User: The target is the tryptophan synthase alpha chain: MARISVAFEHRKAFIAFITGGDPDIETTEALIPQMAAAGADIIAIGIPFSDPIAEGIVIQQADERALRAGTTTDKLLDMVKRVRKKVTIPLVFMTYINPVFTYGTKHFFEKCAECGIDGVVIPDVPFEEREEVNGACVAAGIELITMIAPTSRERIDMISRYANGFLYCMSPLGVPEVRSKTIADLKEMINHIKEVSNIPCAISFGITTPEQAQEIATVSDGTIVGSAIVQLIAQNGKNCIEPVCQYVRKMKEAVASA

The starting nanobody, numbered sequentially, is: EVQLVESGGGLVQAGGSLRLFCAASGFTVSDYPMAWLRQAPGKRREWVALIYPSGSTYYADSVKDRFTISRDNAKNTVSLQMNSLKPEDTAIYFCARQDDLFSQLWGQGTQVTVSS

Predicted starting complex, target first:
Amino acid sequence: MARISVAFEHRKAFIAFITGGDPDIETTEALIPQMAAAGADIIAIGIPFSDPIAEGIVIQQADERALRAGTTTDKLLDMVKRVRKKVTIPLVFMTYINPVFTYGTKHFFEKCAECGIDGVVIPDVPFEEREEVNGACVAAGIELITMIAPTSRERIDMISRYANGFLYCMSPLGVPEVRSKTIADLKEMINHIKEVSNIPCAISFGITTPEQAQEIATVSDGTIVGSAIVQLIAQNGKNCIEPVCQYVRKMKEAVASA
Amino acid sequence: EVQLVESGGGLVQAGGSLRLFCAASGFTVSDYPMAWLRQAPGKRREWVALIYPSGSTYYADSVKDRFTISRDNAKNTVSLQMNSLKPEDTAIYFCARQDDLFSQLWGQGTQVTVSS
């Protein structure tokens, strides 16, 4: 099992998100190796959930498609086990805590390790309440990836000291955004993080085009793109592999040239 | 400054029609997925309609064939045509811009009330 930080060594990382089982498990299974070959440095796989209050509408729609297609956590774990035979880059689950509890927390992370998952993002577990989940992650050798938005210097320092893998840097939720100001705030936060930690920082904000990816990569260690890829999957269904891979190649090239 | 401002809400009788408008400033609506959501009294906010940069549209089952989302790139607006309105369509309607996984910009909303 590779350490997730290896994806950032001597490079700017391109992190791609897809919803697992959208449009179905078979398509997701075929897509992941092709995205890796196209240049994705880390692939985040969403576990679909029927009540994803924090997610935007594009991802909620993707969850609905995946659930209608019969996606379950067990099917995703089995799929990852098969894919891991073809793919060496870090694979990360993104999931809300309820599917983890429903599966059995300890058992879930043990299965993740067995199947070849390297890390997990759990958006609805606040940093301050992570201890129980993080304990199960550590015991299984799974890195719990921390999300962070611009906040007080004291909180930045605290989170940076205990974070693993990389920091998932995002804009604050529900706040009107000016692109240049949001990027400046994220850059300032990352500068503060670098004062107390060597942890890689990847930004998930305002990235649809290669030019935007390059811009964000100049102020970070990498970029995270989700809804643009999920959009291509929604539009192309089972025929999504080539359009997604073309997009990933262009985005990775832009990130690498920063 | 980025803003979304909804308008066009009001009181309408069941079976009637309304058209909602969302005026965007500070960004181009055709560059982002844009959506309408609604929140009825005592209920969670639910999505209603979605339009992608490509122009592809999607609807919740409860409004399919009655509501139409569209955009006017020249005016930088998104609209929701609501036909055959029912009392259960009564809600505050919000316009939203999808930025990425967890980032959305919301308007203040406009009230739609459908009387029986």
């Amino acid at each position: 099992m590779a350490r997730i930080s290896v994806a950032f060594e001597h490079r700017k990382a391109f992190i791609a998100f897809i919803t697992g089982g959208d449009p179905d498990i078979e398509t997701t299974e075929a897509l992941i190796p092709q995205m890796a070959a196209a240049g994705a440095d880390i692939i985040a796989i969403g576990i679909p959930f029927s009540d994803p209050i924090a997610e935007g509408i594009v991802i909620q729609q993707a969850d609905e498609r995946a659930l209608r297609a019969g996606t379950t956590t067990d099917k995703l774990l089995d799929m990852v086990k098969r894919v891991r035979k073809k793919v060496t880059i870090p694979l990360v689950f993104m999931t809300y805590i309820n599917p983890v509890f429903t599966y059995g927390t300890k058992h879930f992370f043990e299965k993740c390790a067995e199947c070849g998952i390297d890390g997990v993002v759990i958006p609805d577990v606040p940093f301050e309440e992570r201890e129980e989940v993080n304990g199960a992650c550590v015991a299984a050798g799974i890195e719990l990836i921390t999300m962070i938005a611009p906040t007080s210097r004291e909180r930045i320092d605290m989170i940076s000291r205990y974070a693993n893998g990389f920091l998932y840097c995002m804009s604050p939720l529900g706040v009107p955004e000016v692109r240049s100001k949001t990027i400046a705030d994220l850059k300032e936060m990352i500068n503060h993080i670098k004062e107390v930690s060597n942890i890689p920082c990847a930004i998930s904000f305002g990235i649809t085009t290669p030019e935007q990816a390059q811009e964000i990569a100049t102020v970070s260690d990498g970029t995270i793109v989700g809804s643009a890829i999920v959009q291509l999957i929604a539009q192309n269904g089972k025929n999504c592999i080539e359009p997604v891979c073309q997009y990933v190649r262009k985005m990775k090239e832009a990130v690498a040239s920063a | 400054e980025v803003q979304l401002v909804e308008s066009g809400g009001g009181l309408v009788q069941a079976g009637g029609s309304l058209r909602l408008f969302c005026a965007a400033s500070g960004f181009t609506v055709s560059d982002y997925p844009m959506a309408w959501l609604r929140q009825a009294p005592g209920k969670r906010r639910e999505w209603v309609a979605l339009i992608y940069p490509s122009g592809s549209t999607y609807y919740a089952d409860s409004v399919k064939d009655r509501f139409t989302i569209s955009r006017d790139n020249a005016k930088n607006t998104v609209s929701l045509q609501m036909n055959s309105l029912k009392p259960e369509d009564t809600a505050i309607y919000f316009c939203a811009r999808q930025d990425d996984l967890f980032s959305q910009l919301w308007g203040q909303g406009t009230q739609v009330t459908v009387s029986s």

Advisor: All structures and binding outcomes here are computer predictions, not measurements.

User: The binder's CDR3 residue Leu101 touches target Phe17, Ile59, Met94 and Gly226, with a backbone hydrogen bond to Gly56. Is Leu101Met bad news for binding?

Advisor: No, the prediction is neutral. Methionine keeps those contacts, reaches target Tyr168 and adds a backbone hydrogen bond to Ser227, without evident benefit. The starting design remains the running best.

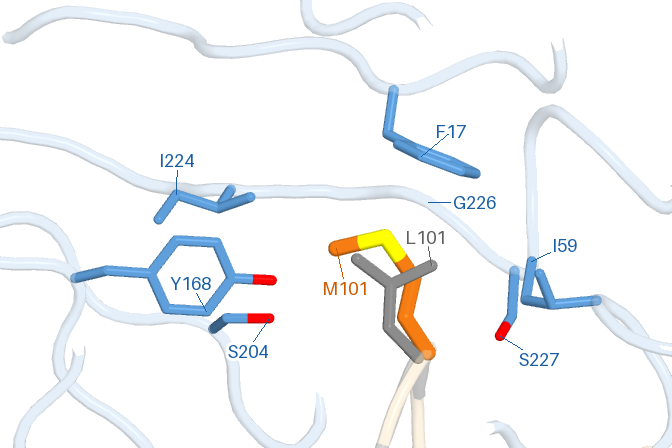
Leu101Met near target Phe17, Ile59 and Tyr168, with the old side chain gray, the new one orange and target residues blue. In every panel, a dashed line is a polar contact in that particular model; the discussion ignores those that don't recur across predictions.

User: CDR3's Gln98 lies against target Gly56 and Val58 and hydrogen-bonds to the backbone of Ile57 and Val58. Does Gln98Asp reduce the binder's hold?

Advisor: No, the predicted hold becomes firmer, and the mutation is kept. Aspartate retains both bonds and touches target Gly56 and Ile57, though binder Asp100 loses its bond to target Ser204. A short carboxylate may suit this loop's backbone amides.

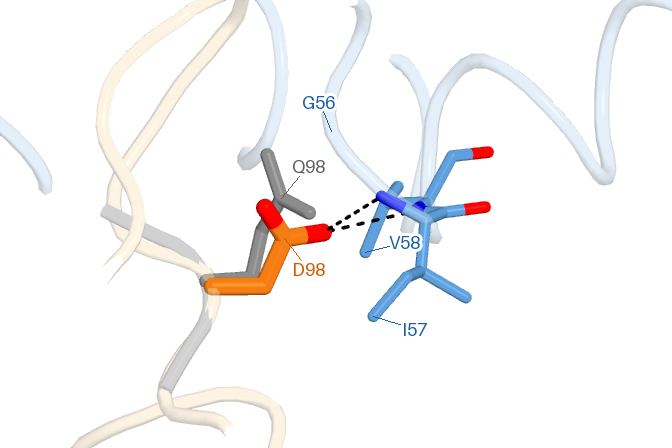
Gln98Asp beside target Gly56, Ile57 and Val58.

User: Binder Leu101 now touches target Phe17 and Ile59, still bonding to Gly56. Could Leu101Tyr weaken the interaction?

Advisor: Yes, it is expected to, so leucine stays. Tyrosine adds contact with target Met94 and a hydrogen bond to Glu55. However, binder Phe102 loses target Glu55, and binder Asp100 loses a bond to target Ser227. The bulky ring may disturb its neighbors.

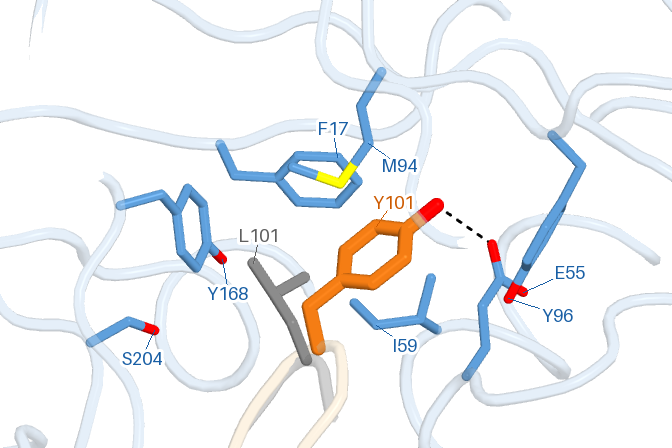
Leu101Tyr among target Phe17, Glu55, Ile59 and Met94.

User: Binder Asp98 bonds to the backbone of target Ile57 and Val58. Is Asp98His bad news?

Advisor: No, predicted binding is about the same, and aspartate stays. Histidine trades those bonds for one to target Ser227, which binder Asp100 releases. Binder Gln104 picks up the target's Ile57 backbone, perhaps compensating.

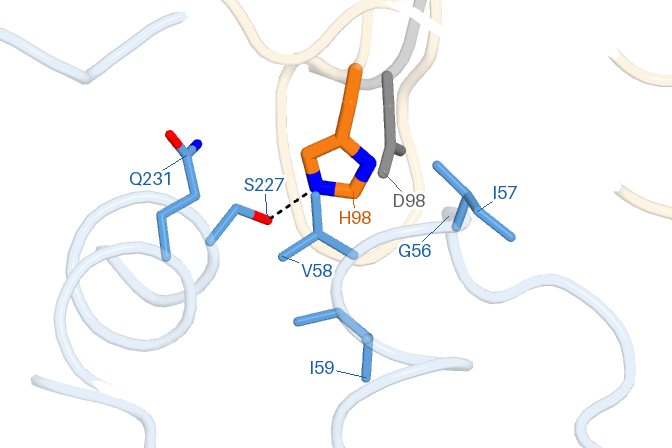
Asp98His near target Gly56, Val58 and Ser227.

User: With Asp98 in place, does Leu101Met, at the binder's contact with target Phe17 and Ile59, loosen the hold?

Advisor: No, the modelled hold is firmer, and Met101 joins the running best. It keeps leucine's contacts and adds target Gly226. Its flexible chain may fit this hydrophobic pocket better alongside Asp98, since the same mutation is neutral alongside Gln98.

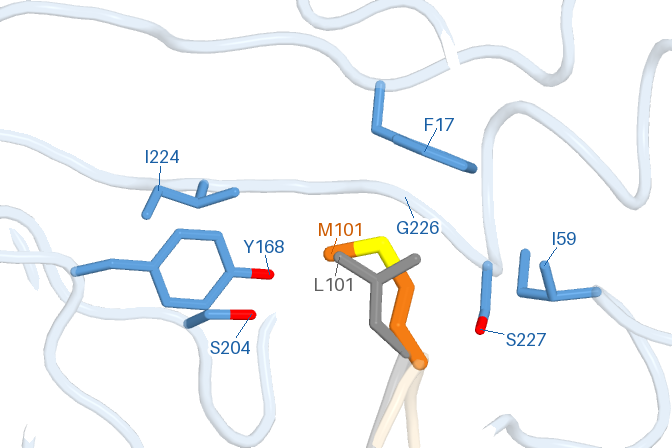
Leu101Met near target Phe17, Ile59 and Gly226.

User: CDR2's Tyr52 touches target Val58, Gln231 and Ala234 and hydrogen-bonds to Gln61. Could Tyr52Gln weaken the interaction?

Advisor: Unlikely; it is predicted to stay similar, so tyrosine remains. Glutamine keeps target Gln231 and bonds to Gln235. Binder Tyr58 gains target Ala234, and binder Gln104 bonds to the target's Glu55 backbone, possibly offsetting the lost ring.

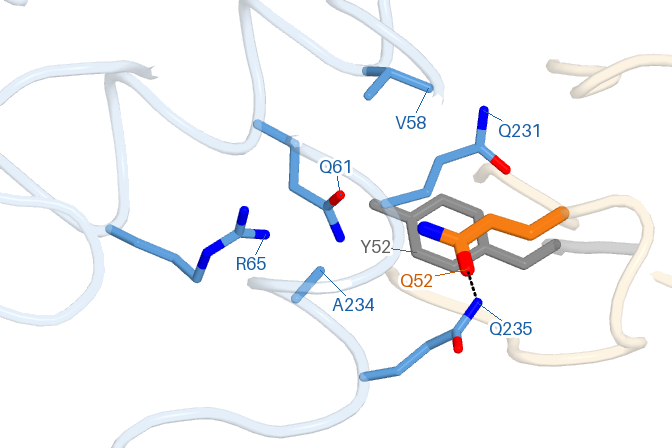
Tyr52Gln near target Gln61, Gln231 and Gln235.

User: Is Tyr52Phe, removing the hydroxyl from that binder tyrosine beside target Gln61, bad news?

Advisor: No, good news: predicted binding rises sharply, and Phe52 is carried forward. It rests on target Gln231, Ala234 and Gln235, giving up Val58 and Gln61, while binder Phe102 gains target Tyr168. Without the hydroxyl, the ring may settle better against this helix.

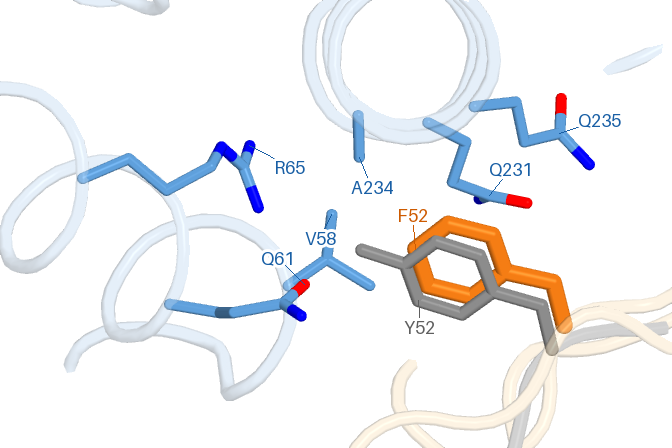
Tyr52Phe beside target Gln231, Ala234 and Gln235.

User: CDR2's Tyr58 leans on target Gln61. Does Tyr58His reduce the hold?

Advisor: Yes, the computed hold is greatly reduced, so tyrosine stays. Histidine still touches target Gln61 and even adds a hydrogen bond to it, so the contacts don't explain the drop.

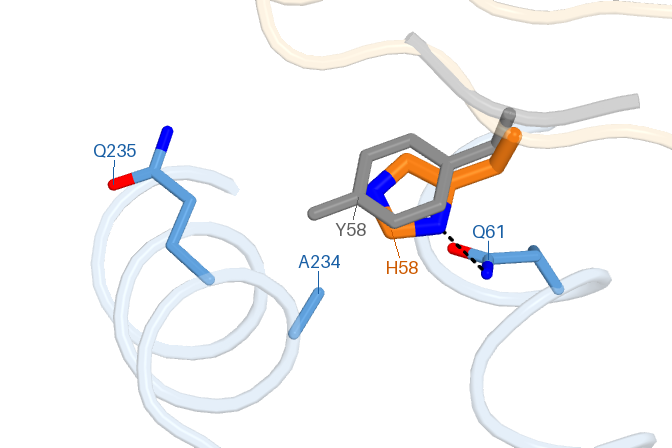
Tyr58His near target Gln61, Ala234 and Gln235.

User: CDR1's Asp31 has no stable contact with the target. Could Asp31Ser weaken the interaction?

Advisor: Unlikely; the prediction hardly moves, and the mutation is not kept. Serine makes no lasting contact either, which probably explains why.

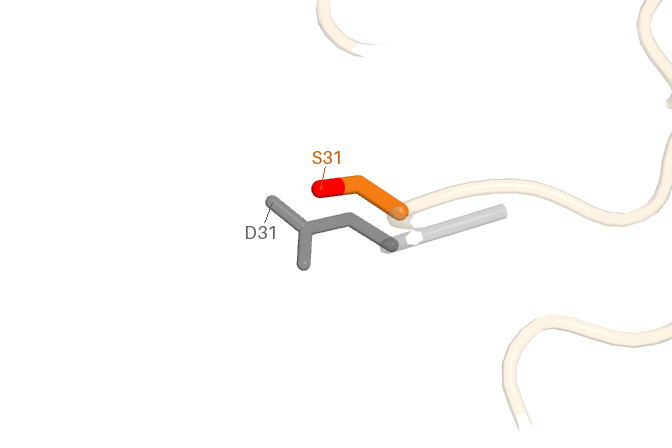
Asp31Ser, with no target residue close enough to draw.

User: CDR3's Ser103 only grazes target Ser171. Is Ser103Gly bad news?

Advisor: Yes, predicted binding suffers, so serine stays. Glycine brushes target Ala54 and Leu173, binder Asp100 bonds to the target's Gly226 backbone, and binder Gln104 reaches target Ile57. Extra loop flexibility may outweigh these gains.

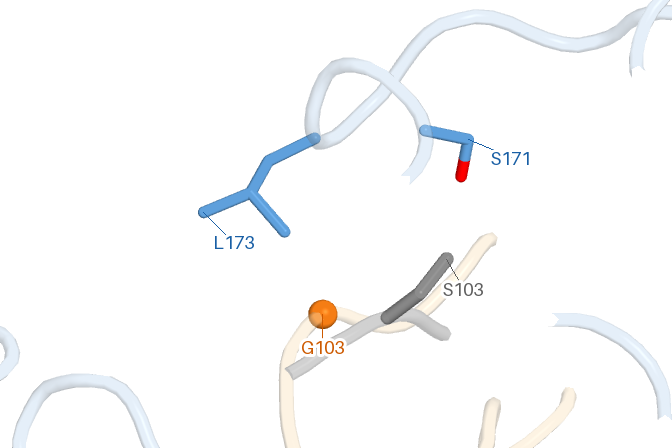
Ser103Gly near target Ser171 and Leu173.

User: Binder Asp98 sits against target Gly56 and Ile57, bonding to the nearby backbone. Does Asp98Lys reduce the hold?

Advisor: Yes, the predicted hold falls steeply, and aspartate stays. No reliable bound arrangement emerges, so the new contacts are unknown. A long, positive side chain plausibly fits poorly against backbone amides.

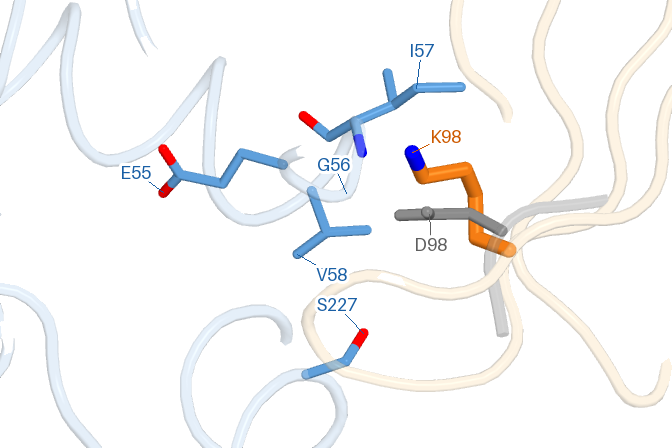
Asp98Lys laid onto the earlier design's pose, near target Gly56, Ile57 and Val58.

User: Could Asp98Glu, lengthening the binder side chain at that same backbone contact, weaken the interaction?

Advisor: Yes, it is expected to weaken it greatly, so Asp98 remains. Glutamate keeps both backbone bonds and adds one to target Ser227. Binder Phe102 gains target Glu55, while binder Leu50 loses target Gln61. The extra length may shift the binder, so matching charge seems insufficient.

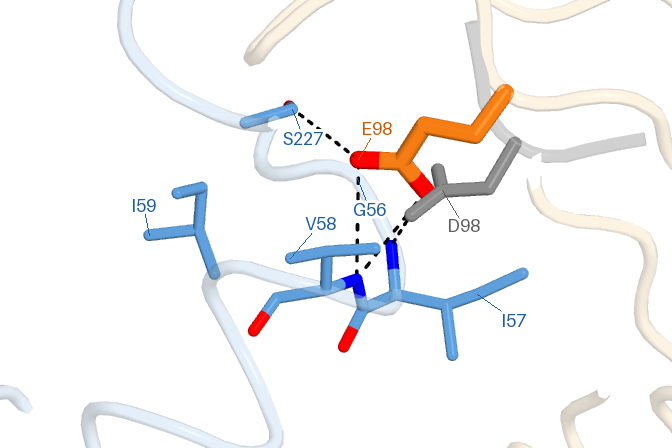
Asp98Glu near target Ile57, Val58 and Ser227.

User: CDR3's Leu105 rests against target Pro176. Is Leu105Pro bad news?

Advisor: Yes, modelled binding suffers badly, and leucine stays. This design cannot be placed on the target with confidence. Proline may distort the loop's backbone as well as removing leucine's hydrophobic contact.

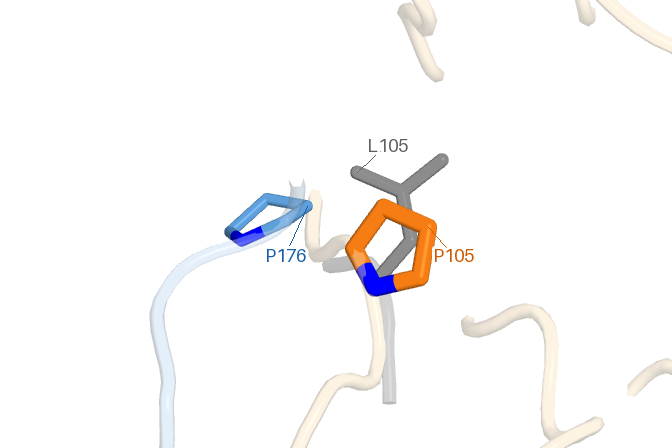
Leu105Pro laid onto the earlier design's pose, beside target Pro176.

User: Binder Tyr58 still touches target Gln61. Does Tyr58Ser loosen the hold?

Advisor: Yes, the predicted hold is far weaker, so tyrosine stays. Serine hydrogen-bonds to target Gln61, but binder Leu50 loses that residue, and binder Phe52 loses target Ala234 and Gln235. Together with histidine, this suggests that a hydrogen bond cannot replace the large ring.

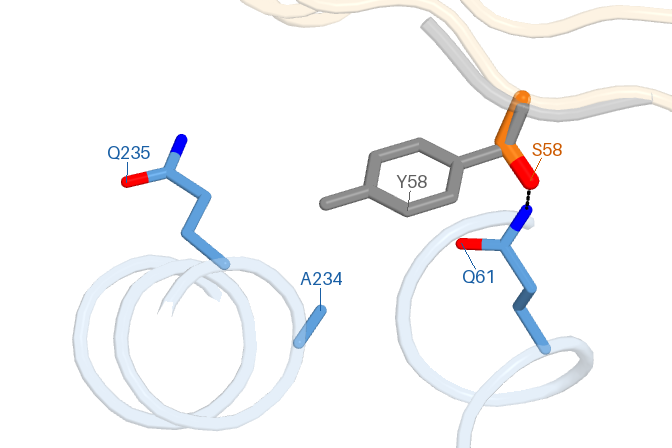
Tyr58Ser near target Gln61, Ala234 and Gln235.

User: Which design is best overall?

Advisor: The one carrying Tyr52Phe, Gln98Asp and Leu101Met, which has a confidently modelled interface and is predicted to bind far better than the start: EVQLVESGGGLVQAGGSLRLFCAASGFTVSDYPMAWLRQAPGKRREWVALIFPSGSTYYADSVKDRFTISRDNAKNTVSLQMNSLKPEDTAIYFCARDDDMFSQLWGQGTQVTVSS

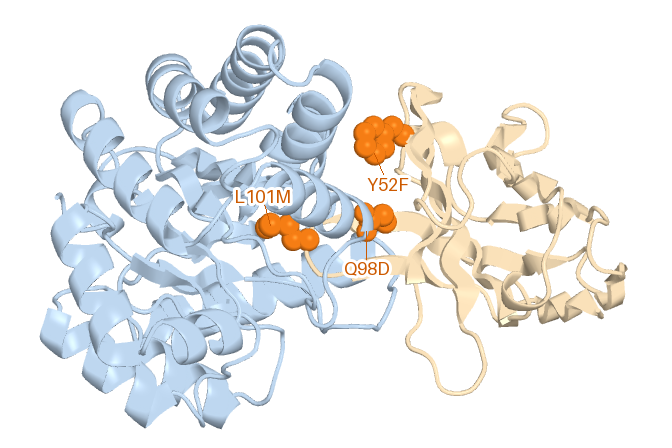
The final complex, with the target pale blue, the binder pale orange and the mutated side chains as orange spheres.

User: What does this target want from a binder?

Advisor: In CDR3, the predictions favor a short aspartate at 98 against the backbone of target Ile57 and Val58, with histidine tolerated. Alongside Asp98, they favor flexible, hydrophobic methionine at 101 against target Phe17, Ile59, Met94 and Gly226. In CDR2, they favor phenylalanine at 52 on the target helix bearing Ala234, and tyrosine at 58 against target Gln61.

Binder Phe102 sits among target Met94, Met147 and Tyr168. Framework Trp47 covers target Ile57, and binder Arg44 and Asp61 form salt bridges with target Asp51 and Arg68, though these four binder positions are untested.

On the binder, the predictions argue against lysine or glutamate at 98, tyrosine at 101, smaller polar residues at 58, glycine at 103 and proline at 105.